# Edits to a nanobody designed against human histone deacetylase 6

Target, from human histone deacetylase 6: GPTPLPWCPHLVAVCPIPAAGLDVTQPCGDCGTIQENWVCLSCYQVYCGRYINGHMLQHHGNSGHPLVLSYIDLSAWCYYCQAYVHHQALLDVKNIAHQNKFGEDMPHPH

Starting nanobody (the binder), numbered sequentially along the chain: QVQLVESGGGLVQAGGSLRLSCAASESISSFVRMGWFRQAPGPEREFVATISVDGGLTYYRNSVKGRFTISRDNAKNTVYLQMNNMKPEDTAVYYCAAYKYIEGSPLGIREYWGQGTQVTVSS

All structures and outcomes here are computed rather than measured, with effects on binding inferred by rating the interface of each predicted complex.

(1) The edit V53->I enlarges a binder residue in CDR2 that has no steady contact with the target. The variant scores above the starting design and becomes the incumbent, the design on which further edits are made. I53 also lacks a steady contact, but binder T50 now rests against target P27, and the backbone of binder P106 gains a hydrogen bond to target K101. The benefit is probably indirect, perhaps a small change in how the nanobody sits.

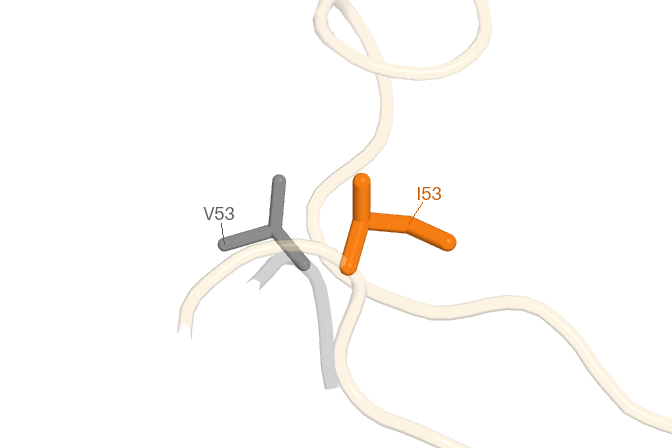
Close-up of V53->I, with the old side chain gray and the new one orange; target residues, blue in other close-ups, are too distant to be drawn. Each close-up shows one of several predicted models, with close polar atoms joined by dashes; the text follows the consensus of the predictions, so the two can differ.

(2) This round combines Y99->D and L107->V in CDR3, where Y99 lies against target I34 and L107 against target I72. The pair scores far below the incumbent and is discarded. No reliable binding pose is predicted. Placing a charge beside the nonpolar I34 is a plausible cause, but the effects of the two edits cannot be separated.

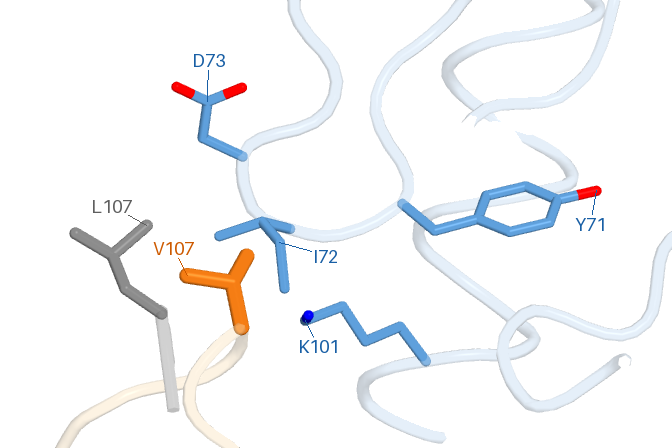
L107->V laid onto the earlier design's pose, with target Y71, I72, D73 and K101.

(3) I109->Y and E111->Q are made together in CDR3. I109 touches target I34 and Q35 and hydrogen-bonds to Q35 through its backbone, while E111 both touches and hydrogen-bonds to Q35. The variant scores far below the incumbent, which stays. Its placement on the target is uncertain. A bulky ring at 109, the loss of charge at 111, or both may upset the fit around Q35.

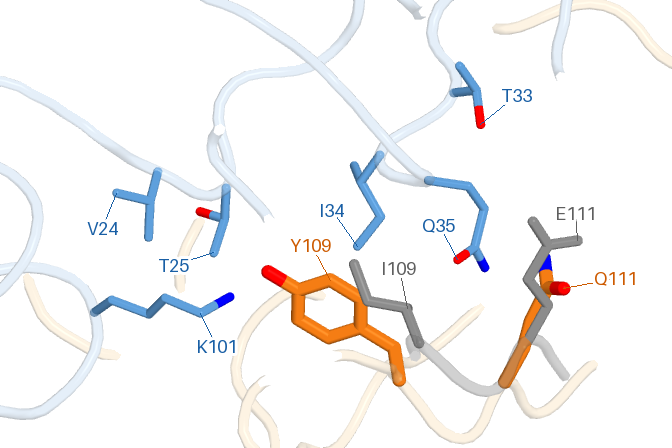
I109->Y and E111->Q, with target residues including T25, I34 and Q35.

(4) I109->V removes one carbon from the binder side chain that meets target I34 and Q35. It scores far below the incumbent and is dropped. The prediction yields no dependable pose. Since valine remains nonpolar and branched, the result suggests that this site needs the reach and shape of isoleucine as well as its hydrophobicity.

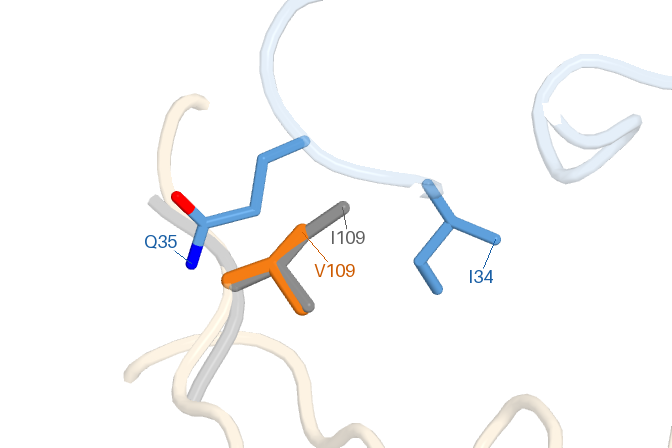
I109->V beside target I34 and Q35.

(5) L107->N puts a polar amide in place of the binder leucine that touches target I72. Scoring below the incumbent, it is not kept. N107 still touches I72 and adds a hydrogen bond to target K101, but binder P106 loses both its backbone bond to K101 and its contact with target F102. Binder F47 also replaces T50 against target P27. The new bond may come at the expense of better contacts next door.

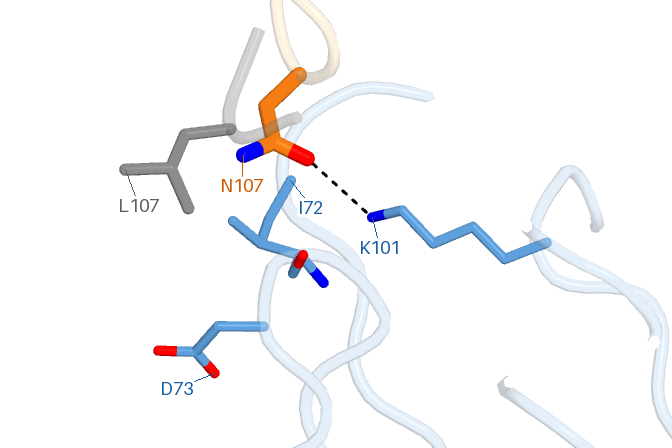
L107->N with target I72, D73 and K101.

(6) V32->M in CDR1 is paired with I109->S. Binder V32 rests on target T25, and I109 on target I34 and Q35. This variant scores far below the incumbent and is set aside. It cannot be placed on the target with confidence. Given round 4, the small, polar serine at 109 could be enough to explain the loss, and the effect of M32 remains unknown.

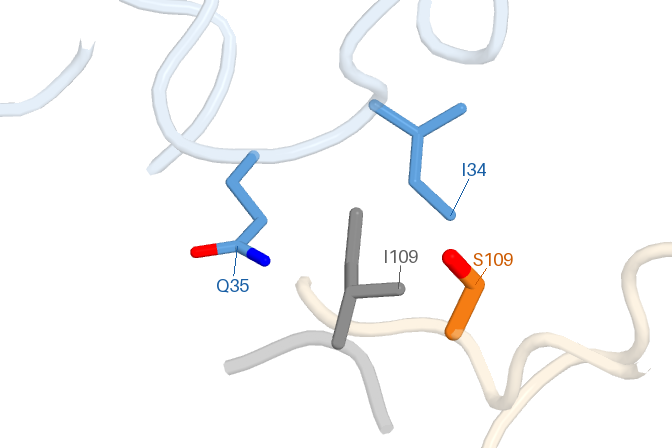
I109->S beside target I34 and Q35.

(7) P106->R replaces a CDR3 proline that touches target F102 and makes a backbone hydrogen bond to target K101. The variant scores above the incumbent and takes its place. R106 keeps both interactions, lies against K101 and adds a hydrogen bond to the K101 backbone. Arginine offers a long aliphatic stem tipped with hydrogen-bond donors, a combination that probably suits this helical part of the target.

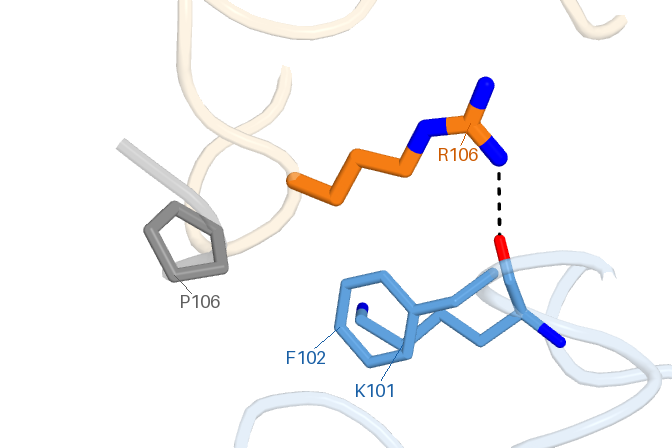
P106->R with target K101 and F102.

(8) R106->F exchanges that arginine, which touches target K101 and F102 and hydrogen-bonds to K101, for an aromatic residue. The result scores below the incumbent, so R106 stays. F106 touches both target residues and retains the bond made by its own backbone, but the bond to the K101 backbone is gone. Like proline, phenylalanine has no side-chain donor, which may be why both trail arginine.

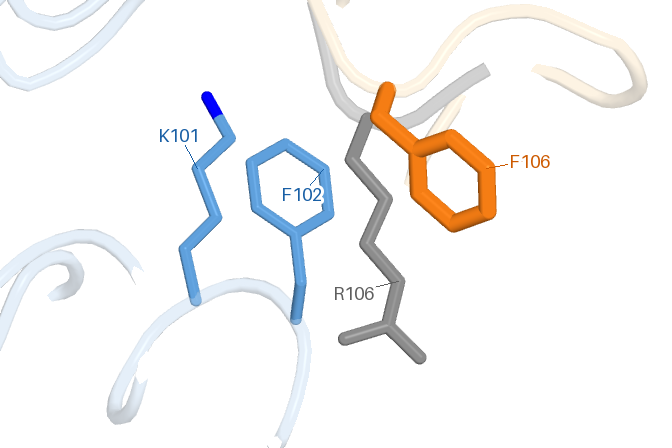
R106->F with target K101 and F102.

(9) D54->R in CDR2 and S105->N in CDR3 alter two residues without steady target contacts. Together they score above the incumbent, and both are carried forward. Neither new residue engages the target consistently, and binder R106 no longer lies against target K101, although its hydrogen bonds persist. The contacts do not explain the gain, and neither edit can be credited alone.

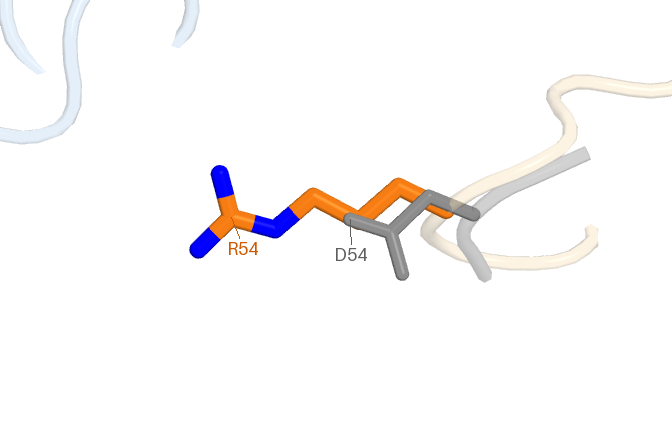
D54->R, with no target residue near enough to be drawn.

(10) I109->M substitutes a flexible, unbranched side chain for the binder isoleucine against target I34 and Q35. The incumbent is retained, as the variant scores far below it. M109 keeps the I34 contact and the backbone bond to Q35, but it now leans on target T25 instead of Q35. A nonpolar residue of similar size appears insufficient without the shape of isoleucine.

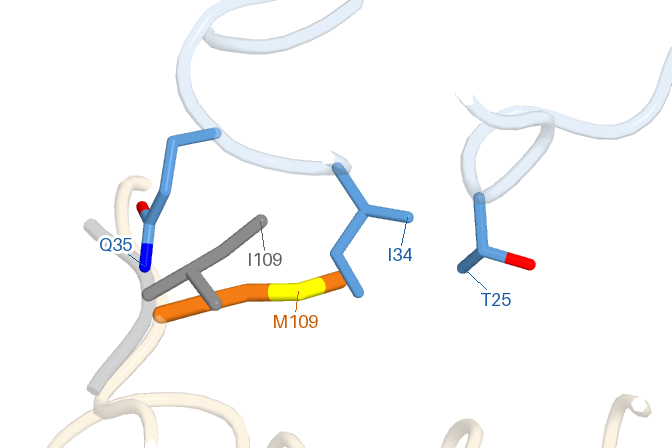
I109->M with target T25, I34 and Q35.

(11) Y99->V is combined with R106->K. Binder Y99 contacts target I34, while R106 touches target F102 and hydrogen-bonds to target K101. The combination scores far below the incumbent and is dropped. No trustworthy pose emerges. Both variants that replace Y99 fare badly, hinting that its ring matters, but each carries a second edit, and lysine may not reproduce the bonding of arginine.

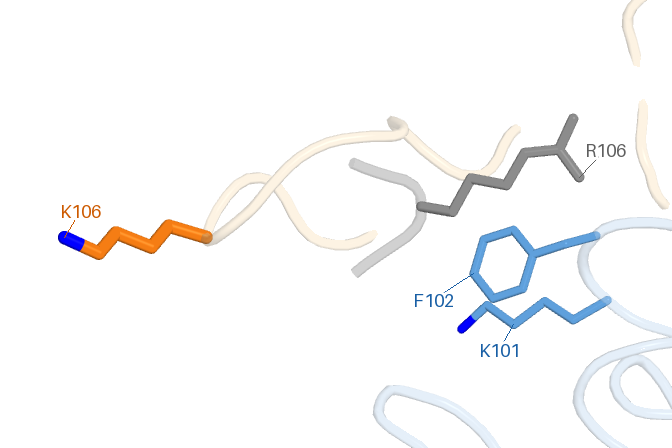
R106->K laid onto the earlier design's pose, with target K101 and F102.

(12) L107->S shortens the binder side chain that touches target I72 and makes it polar. It scores about level with the incumbent, which keeps L107. S107 only grazes I72, so close packing there seems dispensable. The loss in round 5 therefore more likely reflects a rearrangement particular to asparagine than the absence of leucine.

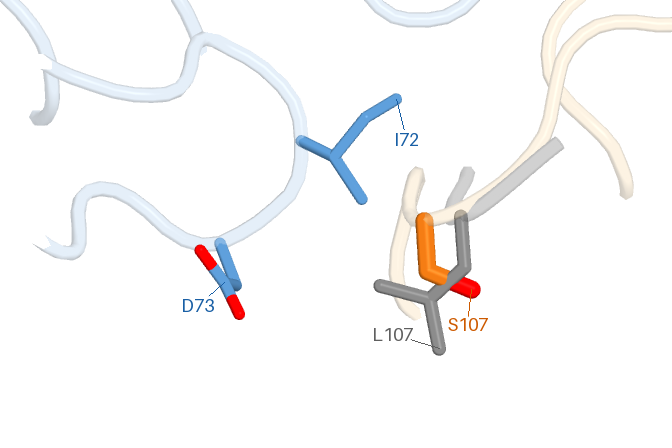
L107->S beside target I72 and D73.

(13) I102->V trims a CDR3 residue that has no stable contact with the target. The variant scores about the same as the incumbent and is not adopted. V102 makes no stable contact either. The same substitution is very costly at binder position 109, presumably because the carbon removed there belongs to the interface.

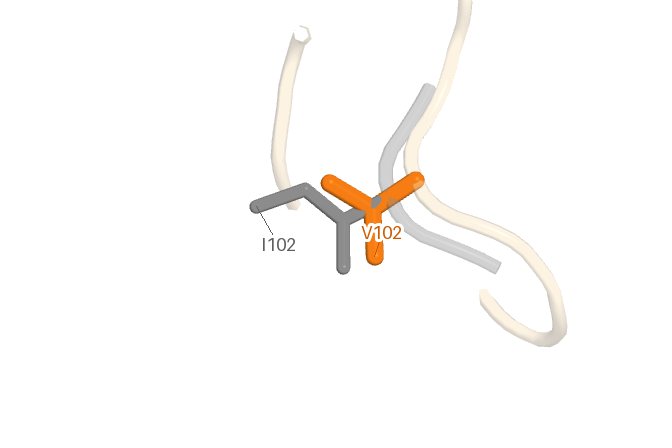
I102->V, with no target residue close enough to appear.

(14) V32->I and E103->P are tried together. Binder V32 touches target T25, whereas E103 in CDR3 has no consistent partner on the target. The pair scores on a par with the incumbent, and neither edit is kept. I32 reaches target I34 as well as T25, and P103 gains no partner. The added contact may be worth little, or the two edits may offset each other.

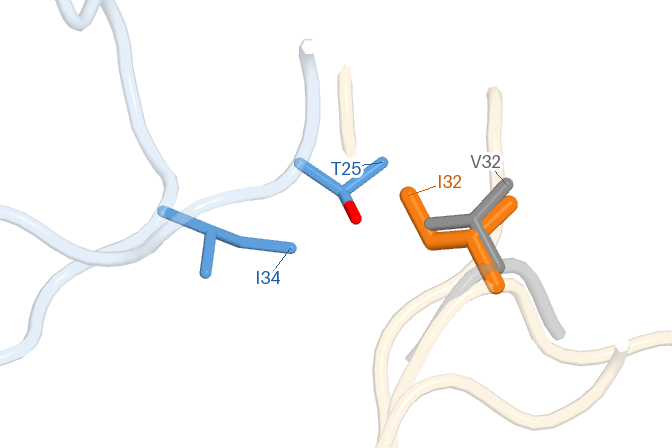
V32->I with target T25 and I34.

(15) I28->L moves the branch point of a CDR1 side chain that lacks a steady target contact. The variant scores neither clearly above nor below the incumbent, which stands. L28 also lacks such a contact, so this conservative exchange probably leaves the interface undisturbed.

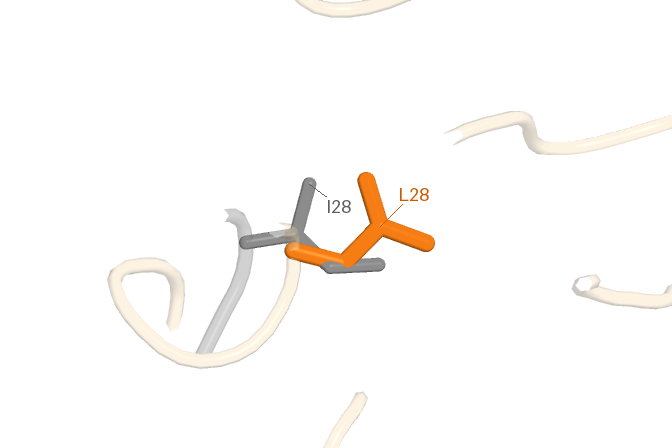
I28->L, with no target residue within drawing distance.

(16) K100->R changes a basic CDR3 residue that does not consistently touch the target. It scores roughly even with the incumbent and is not carried forward. R100 preserves the positive charge and forms no lasting target contact, which likely accounts for the neutral result.

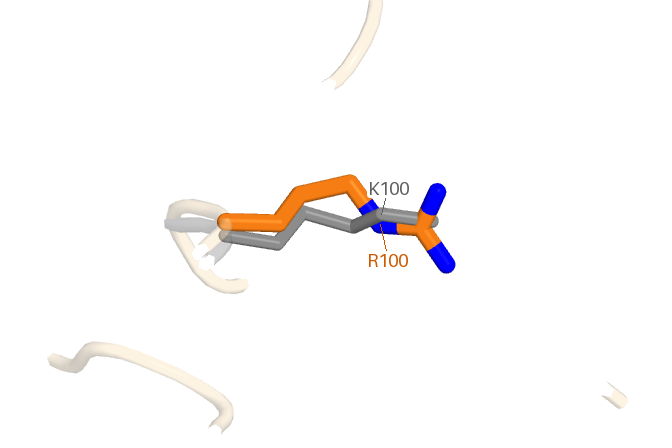
K100->R, with no target residue near enough to be shown.

(17) I109->T places a smaller, hydroxyl-bearing residue at the binder position that touches target I34 and Q35. This edit scores far below the incumbent and is rejected. T109 only brushes Q35, and both the I34 contact and the backbone hydrogen bond are lost. Threonine branches at the same carbon as isoleucine, so, as with valine, branching alone seems unable to hold the loop in place.

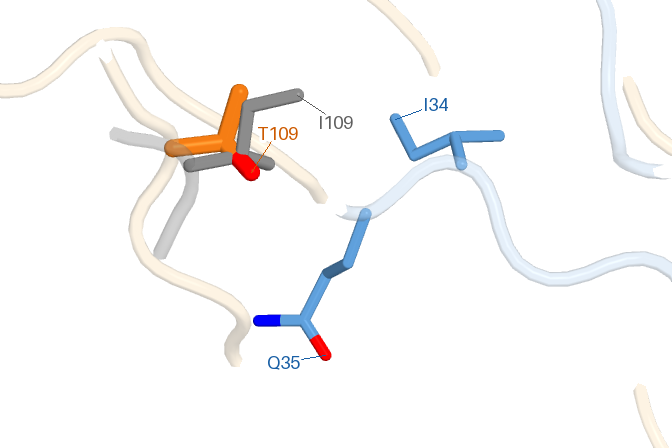
I109->T beside target I34 and Q35.

The best design overall is the incumbent from round 9, which carries V53->I, D54->R, S105->N and P106->R. It scores far above the starting design, and its interface is predicted with confidence.

Final nanobody: QVQLVESGGGLVQAGGSLRLSCAASESISSFVRMGWFRQAPGPEREFVATISIRGGLTYYRNSVKGRFTISRDNAKNTVYLQMNNMKPEDTAVYYCAAYKYIEGNRLGIREYWGQGTQVTVSS

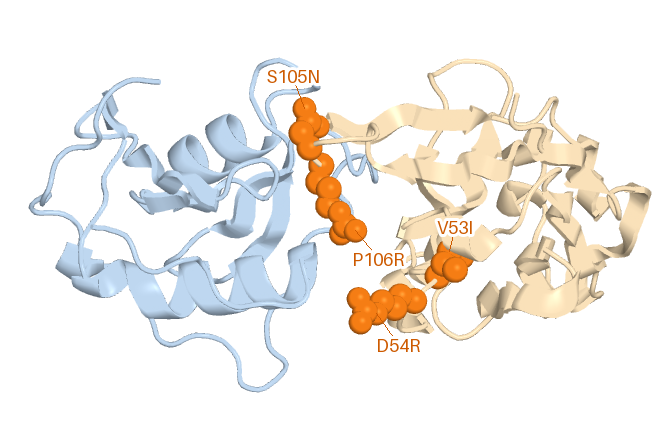
The whole final complex, with the target pale blue, the binder pale orange and the side chains that differ from the start as orange spheres.

The predictions favor a binder whose CDR3 fits closely around target I34 and Q35. The clearest preference is for isoleucine at binder position 109, where valine, methionine and threonine each cause a large loss on their own. Binder Y99 sets an aromatic ring against I34, and E111 hydrogen-bonds to Q35. Both are best retained, although they are changed only in paired edits. At target K101 and F102, arginine is favored over proline or phenylalanine at binder position 106, probably because it adds a hydrogen bond to the target backbone.

Elsewhere in the modelled interface, binder R33 forms a salt bridge with target D23 and hydrogen-bonds to target T25, and binder Y59 hydrogen-bonds to target D23 and Q26. Binder F37 and F47 cover target G32, while binder T50 and L57 touch target P27 and D23, respectively. These binder positions are never varied, so their importance rests on contacts alone.

Predicted binding tolerates conservative edits at binder positions 28, 100 and 102, as well as serine at 107. It improves with I53 and with the pair R54 and N105, none of which steadily touches the target. The predictions argue against replacing I109, giving up the arginine at 106, or placing asparagine at 107, where a new hydrogen bond comes with the loss of neighboring contacts.